Scientist: The target is phytanoyl-CoA dioxygenase (PhyH) from Piscirickettsia.

Target sequence: MKIVSEIVQLETAGWLIIKDLLSQDEVDLCRKLIDQCEVAYQPWQAYRQPGVFHHLPLVDYRFLRVLERLADSKILNDYFDHNNFILNSFGGAVNNKTMDKNSYLKEIHRDVNYYIKNYPLMMNVLIMLDPFSKVNGAIEILPGSHKVREKPSADEFNTNNIQVLSNAGDVLFFNSYVWHRAGISETLDKRRALTLTYTPSYFKPQADYSEIYINLPDDMKNEFYKAVLGKSSKIVKNLDEWYIDYEK

Starting minibinder: SRFEELHAVYRRLLAEARAELRRRPGDPDLQQDVRFLEQMVAIFEEPATPSQELAQAVRLGEAFHEYVQSRA

Predicted structure:
């Protein structure tokens, strides 16, 4: 029995885990797809960090099917106060002992450059494809830190952070103002995750996912994907699109 | 402010939990819920200067995390 609602937890602590949101089959598919990404991203090897993959739906639209599971939780609707929101970024990360210990991801950071107190500027979503443990570098967060502009000192973070321990299929939602860092992995075993961000529909996303919508299979051509991929809020390019095409 | 709004939410939840505990005084889950909500309200009511806002927010978040862990 929950005495405190999920949205109140997000507002208080800045983070929320939904357990077993993805089925085992969905986890297995995402594992298979992300395991192929070192090969798929090889053309950009000189420009990227190994184990970090940006904009996965541009490589394989099947990643987008997890968005239905995230919508089932209703967290995004509540967070954005039932206003329109869109996918801003969709990446993946594979951590293990060989990952660069000096990576920017291991520094204390937040994923937004602006701070507007109490405004739902962005939501981070982390989908666990493997167990997250102390030894394999589970994400470290400073709960409540979304409520202030200032970056915590190293002492404040190191003393008060929590490590988010979880299982494959669990999903972590956190306010993008939360200060966090990737944990250091002590094992050669893979620790895989999908990393998504969402914003209000007025913001320009990192990638134009609305172009993917046109080529989706028929079962994914619906109002949900049209809205969340930014097709419904696409930038108008000419007056015909504004006046004649009212599917806008 | 949003801090004051959230404080009011926790005061309401505490009052509701206390009323339910009076109806079922031996319920260990309700006892735990009341203790958690009392802790949260106490943290909200501590005076904090602007330089102490982060520490207060972190204490609220950590108390919540401990409660979630205790119910796991």
């Amino acid at each position: 029995m929950k005495i405190v609602s999920e949205i109140v937890q997000l507002e208080t602590a800045g983070w929320l885990i939904i357990k077993d949101l993805l089925s085992q089959d969905e986890v297995d598919l995402c594992r298979k797809l992300i395991d192929q990404c070192e090969v798929a991203y090889q053309p950009w090897q000189a420009y990227r960090q190994p184990g970090v993959f940006h904009h996965l739906p541009l490589v394989d639209y099947r990643f987008l099917r997890v968005l239905e599971r995230l919508a089932d939780s209703k967290i995004l609707n509540d967070y954005f106060d039932h206003n329109n929101f869109i996918l801003n970024s969709f990446g993946g990360a594979v951590n293990n002992k060989t990952m660069d210990k000096n990576s920017y991801l291991k520094e204390i950071h937040r994923d937004v450059n602006y701070y507007i107190k109490n405004y739902p500027l962005m939501m981070n979503v982390l989908i666990m494809l493997d167990p997250f443990s102390k030894v394999n570098g589970a994400i470290e967060i400073l709960p409540g830190s979304h409520k202030v502009r200032e970056k915590p000192s190293a002492d404040e973070f190191n003393t008060n952070n929590i490590q988010v321990l979880s299982n494959a299929g669990d999903v972590l939602f956190f306010n993008s103002y939360v200060w966090h860092r990737a944990g250091i992995s002590e094992t050669l075993d893979k620790r895989r995750a999908l990393t998504l961000t969402y914003t209000p529909s007025y913001f320009k996303p990192q990638a134009d996912y609305s172009e993917i919508y046109i080529n989706l299979p028929d079962d994914m051509k619906n109002e949900f994907y049209k809205a969340v991929l930014g097709k419904s809020s696409k930038i108008v390019k000419n007056l015909d699109e504004w006046y004649i095409d009212y599917e806008k | 402010s949003r801090f004051e709004e959230l404080h009011a939410v926790y005061r309401r939840l505490l009052a509701e939990a206390r009323a339910e505990l009076r109806r079922r005084p031996g319920d260990p889950d309700l006892q735990q819920d009341v203790r958690f909500l009392e802790q949260m309200v106490a943290i909200f009511e501590e005076p904090a200067t602007p330089s102490q806002e982060l520490a207060q927010a972190v204490r609220l978040g950590e108390a919540f995390h401990e409660y979630v862990q205790s119910r796991a």

All structures and binding outcomes discussed here are computed predictions, not measurements.

Hypothetically, would Y10R make this binder worse at binding the target or better?

Colleague: Far worse, by prediction. Y10, on the binder's first helix, rests against target V8 and T12 and hydrogen-bonds to T12. With arginine there, no reliable complex emerges. A flexible, charged chain is probably a poor replacement for a ring that covers small side chains while offering a hydroxyl. The starting sequence remains the working design.

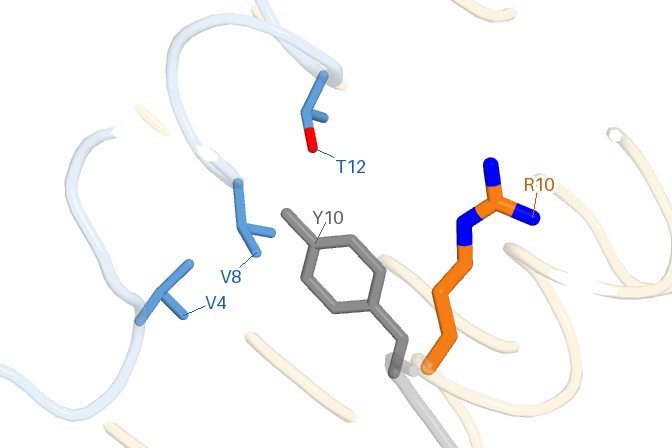
Y10R laid onto the earlier design's pose, with the old side chain gray, the new one orange, and target V4, V8 and T12 blue. Throughout, dashed lines are the polar contacts of just the one model drawn; the text counts only contacts that most of the models share.

Scientist: True or false: H65L makes the design a weaker binder.

Colleague: True, it is predicted to become weaker. H65, on helix 3, lies against target W15 and I162, and the mutant cannot be placed with confidence. Leucine is more hydrophobic, so I infer that histidine's flat ring or its polarity matters beside the tryptophan. H65 stays.

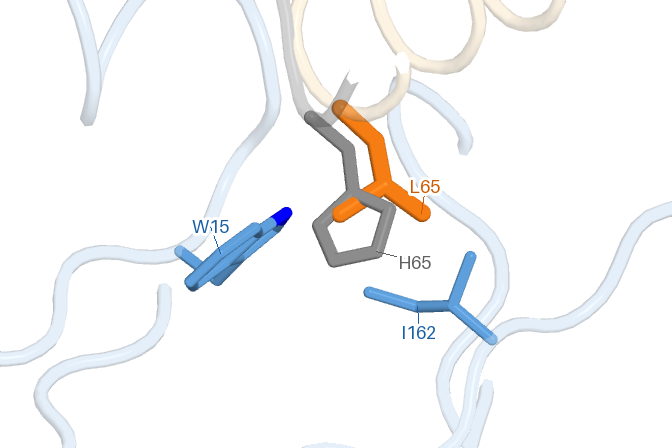
H65L beside target W15 and I162.

Scientist: Does L54R bring about stronger binding than that of the working design?

Colleague: No, predicted binding is about the same. L54, on helix 3, meets target S145, V148 and P152. Arginine keeps V148 and forms a salt bridge with target E150, but gives up S145 and P152, while binder A57 loses target G144. The new charge pair seems to offset the lost packing, and the substitution is not carried forward.

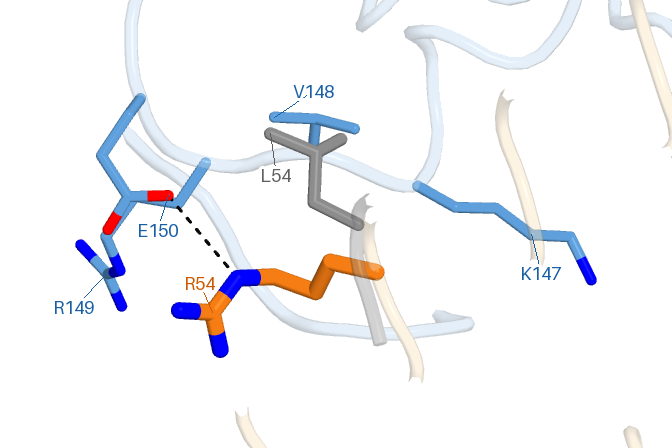
L54R with target K147, V148, R149 and E150, the old binder laid onto the new pose.

Scientist: If Q39K were made, would binding to the target suffer?

Colleague: No, it is expected to hold steady. Position 39 is on helix 2, and neither glutamine nor lysine makes a lasting contact with the target. The added charge apparently has nothing to act on. The working design keeps Q39.

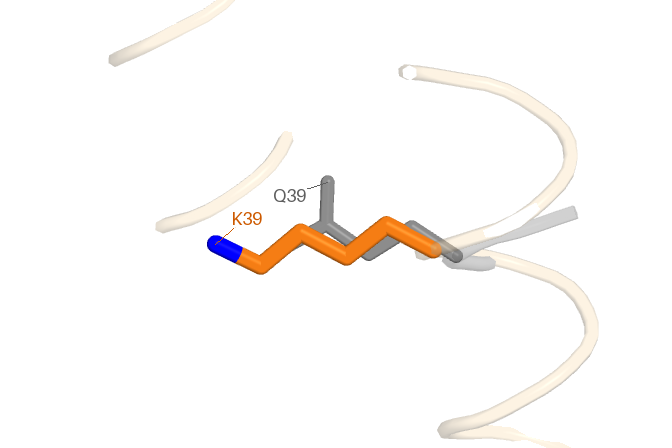
Q39K, with no target residue close enough to be drawn.

Scientist: Evaluate L60K: better binder, worse binder, or equivalent?

Colleague: Equivalent, as modelled. Leucine and lysine alike only graze target T12 from helix 3. Elsewhere, binder R2 leaves target N118 for Y79 and P120, and hydrogen-bonds to the Y79 backbone. That rearrangement brings no apparent net benefit, so L60 stays.

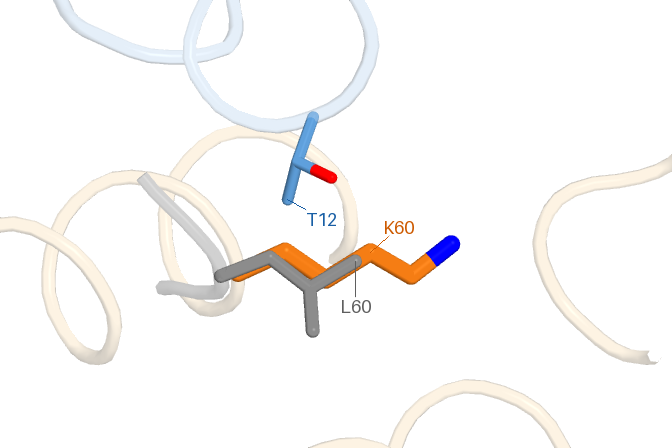
L60K near target T12.

Scientist: Would E53Y disrupt binding to the target?

Colleague: Yes, predicted binding gets worse. E53, on helix 3, only brushes target K117 and V148, and the mutant has no dependable pose, so the contacts don't explain the loss. Perhaps a negative charge helps near that lysine, or the ring is too bulky. E53 is retained.

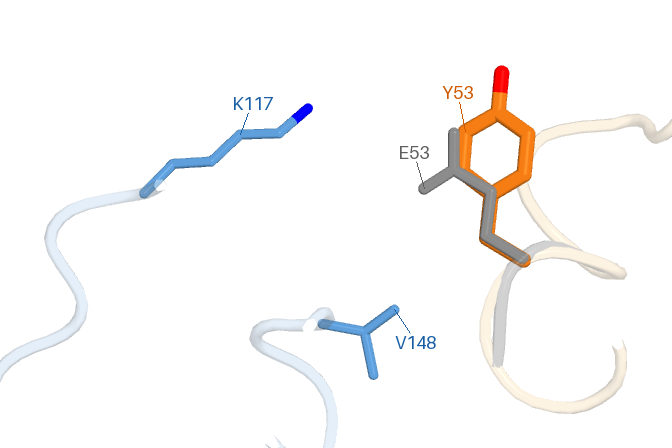
E53Y with target K117 and V148.

Scientist: Hypothetically, would F64S make binding worse or better?

Colleague: Neither, in the prediction. F64, on helix 3, sits against target V4, Q9 and T12, whereas serine hardly reaches Q9 and T12. Losing so much contact at no evident cost suggests that the ring contributes less than its size implies. The working design is unchanged.

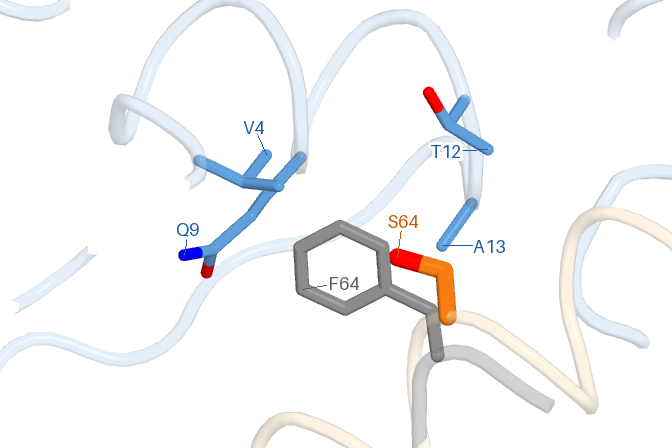
F64S among target V4, Q9, T12 and A13.

Scientist: True or false: L6A weakens binding to the target.

Colleague: True, computed binding is weaker. L6, on helix 1, presses against target E11 and T12, and with alanine the binder's placement becomes uncertain. Even polar residues have carbon-rich surfaces that leucine can cover, and a lone methyl group probably falls short of them. L6 stays.

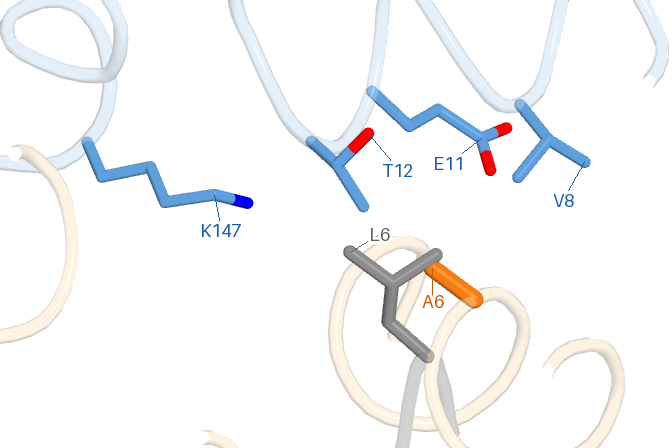
L6A with target V8, E11, T12 and K147.

Scientist: Does Y67A give stronger binding than the working design?

Colleague: No, modelled binding weakens. Y67, near the end of helix 3, leans on target I3, and the alanine mutant yields no trustworthy complex. An aromatic face suits a branched hydrocarbon like isoleucine, and removing it likely leaves I3 partly uncovered. The tyrosine is kept.

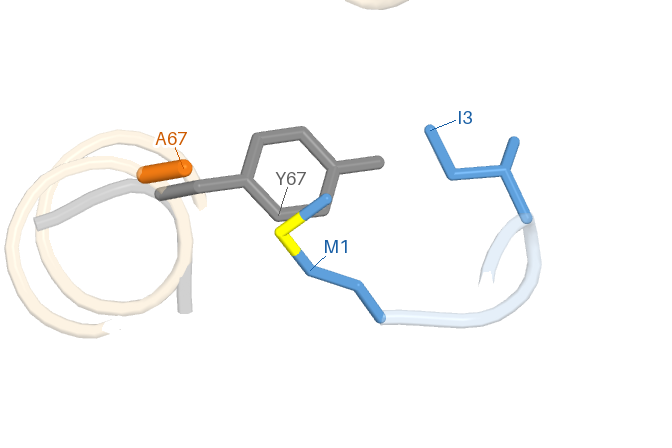
Y67A near the target's M1 and I3.

Scientist: If E62F were made, would binding suffer?

Colleague: No, the prediction has it holding steady. E62, on helix 3, contacts target N160. Phenylalanine keeps that contact and also reaches target I162, but extra hydrophobic contact alone seems to buy little here. The substitution is not adopted.

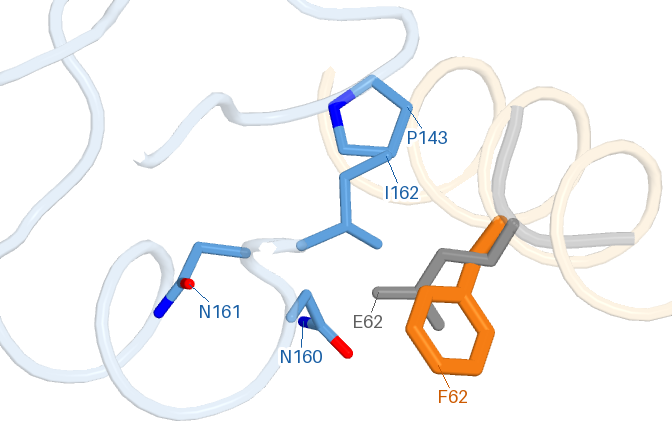
E62F with target P143, N160, N161 and I162.

Scientist: Evaluate D33E: better, worse, or equivalent?

Colleague: A far worse binder, by prediction. D33, on helix 2, lies against target I3, and the mutant finds no convincing position on the target. The charge is unchanged and the chain is just one methylene longer, which suggests a tight constraint on size or on where the carboxylate sits. D33 stays.

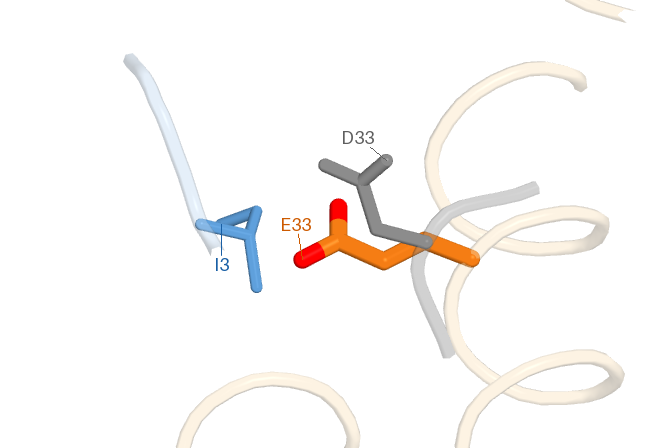
D33E beside target I3.

Scientist: Would V9W disrupt binding?

Colleague: Yes, it is expected to bind worse. Binder V9, on helix 1, meets target V8, a match of small hydrophobic side chains. With tryptophan the complex is too uncertain to read, but the large indole plausibly has no room there. The working design keeps valine.

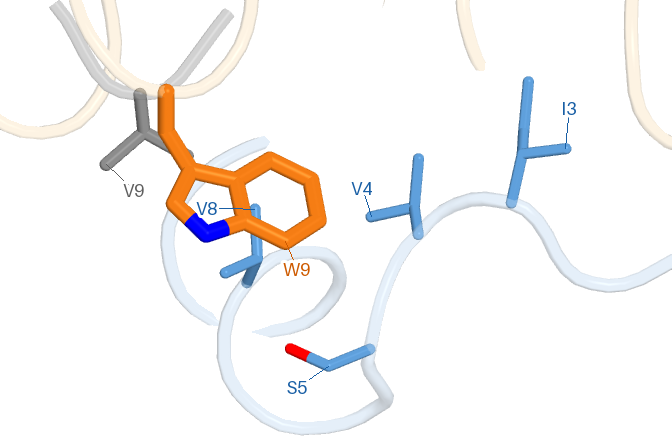
V9W with target I3, V4, S5 and V8.

Scientist: Hypothetically, would G61L make this a worse binder or a better one?

Colleague: Far worse, as computed. G61, on helix 3, just skims target A13 and P143, and the leucine mutant cannot be reliably placed. Glycine probably lets the helix approach closely, where a bulky side chain would push it away. A residue with little contact can still matter for the space it leaves, and G61 stays.

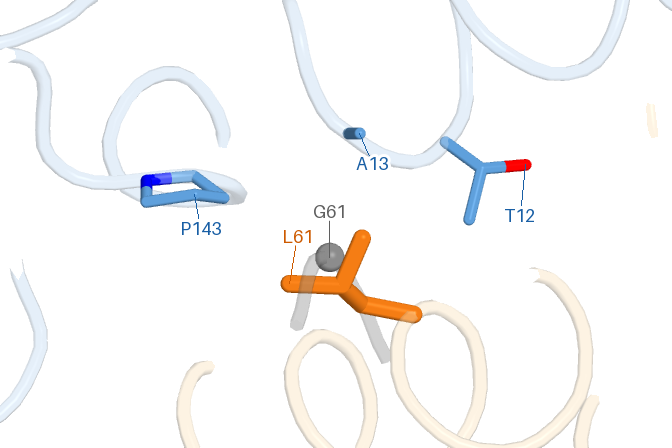
G61L with target T12, A13 and P143.

Scientist: True or false: S1M makes the design a weaker binder.

Colleague: False, it is predicted to become stronger. S1, in the binder's N-terminal loop, has no consistent target contact. Methionine rests on target E11, and its backbone hydrogen-bonds to target E11 and K147. Binder F36 also gains contact with target I3, while binder R2 loses its salt bridge to E11. Anchoring the terminus seems to outweigh that loss, perhaps because the longer side chain helps seat the backbone. The S1M mutant becomes the working design.

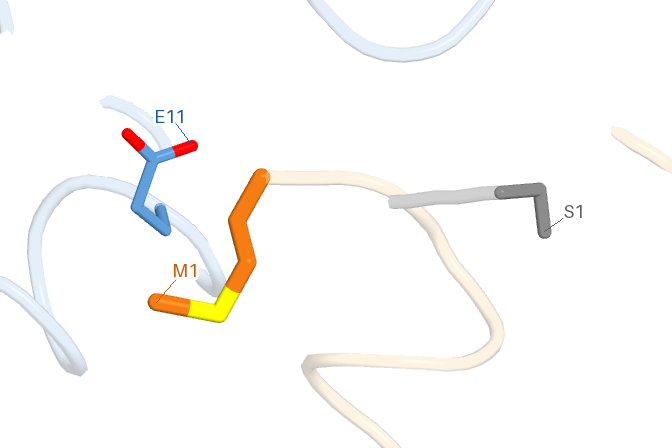
S1M with target E11, the old binder laid onto the new pose.

Scientist: Does E62R bring about stronger binding than that of this working design?

Colleague: Yes, far stronger in the prediction. Like glutamate, arginine contacts target N160 from helix 3, but it also lies against target P143 and hydrogen-bonds to the backbone of target N161. Arginine can donate a hydrogen bond to a backbone carbonyl, which neither glutamate nor phenylalanine can. That may be why it helps where E62F makes little difference, although that mutant lacks S1M. The working design is now S1M+E62R.

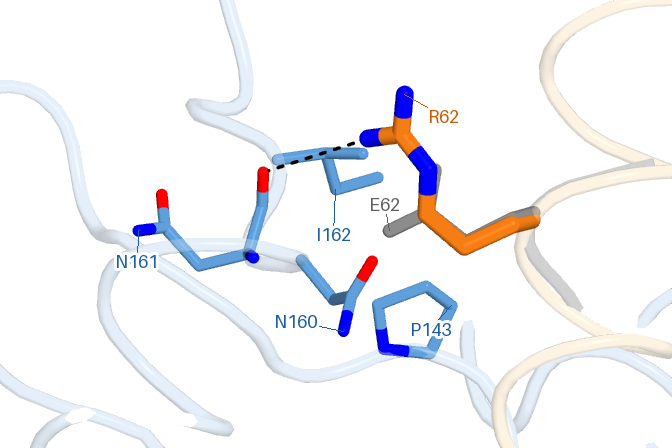
E62R with target P143, N160, N161 and I162.

Scientist: If F64L were made, would binding suffer?

Colleague: No, modelled binding would actually improve. Leucine on helix 3 keeps target Q9 and T12 but lets go of V4, which binder F36 now touches. Binder A57 gains contact with target G144, and binder R62 adds a hydrogen bond to the backbone of target N160. Leucine may let the binder settle more snugly than phenylalanine does, while preserving packing that serine gives up. That comparison is tentative, since F64S comes from the starting sequence. F64L is carried forward.

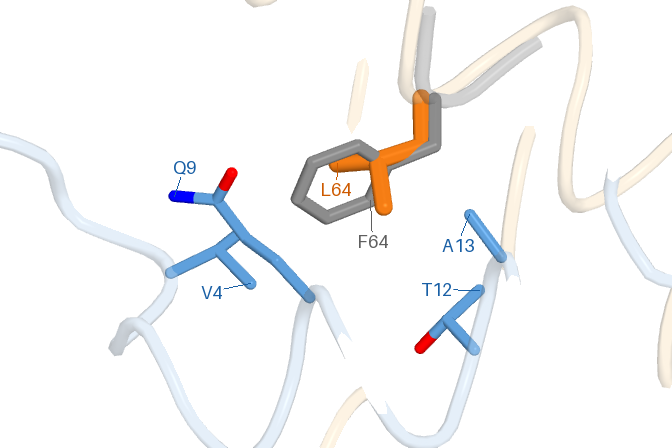
F64L among target V4, Q9, T12 and A13.

Scientist: Which design is best overall?

Colleague: S1M+E62R+F64L, which is predicted to bind far better than the start and has a confidently modelled interface.

Its sequence: MRFEELHAVYRRLLAEARAELRRRPGDPDLQQDVRFLEQMVAIFEEPATPSQELAQAVRLGRALHEYVQSRA

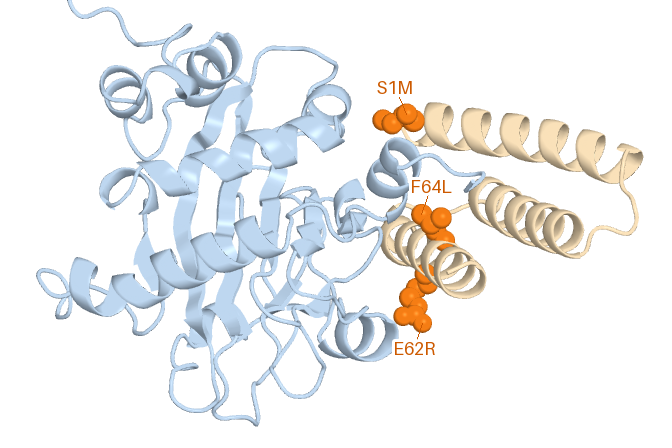
The whole final complex, with the target pale blue, the binder pale orange, and the side chains changed by S1M+E62R+F64L as orange spheres.

Scientist: So what does this target want from a binder?

Colleague: The predictions favor close, well-sized packing on the target's N-terminal stretch, from I3 to W15. On binder helix 1, that means leucine at 6 against target E11 and T12, a small hydrophobic residue at 9 against V8, and tyrosine at 10 to pack and hydrogen-bond at T12. Target I3 is best served by the binder's short D33 and aromatic Y67, and target W15 and I162 by the ring of H65. At binder position 64, medium-sized leucine is preferred against target Q9 and T12.

They also favor hydrogen bonds around that patch: from the backbone of binder M1 to target E11 and K147, and from a long donor, R62, to the target backbone at N160 and N161. Binder L54, A57 and V58 cover the neighboring target loop region, with arginine tolerated at 54. Lysine at binder position 39 or 60 changes little.

The largest predicted losses come from putting leucine in place of G61, lengthening D33 and swapping Y10 for arginine. The predictions also disfavor trimming L6 or Y67 to alanine, replacing H65 with leucine, and putting a large aromatic at binder position 9 or 53.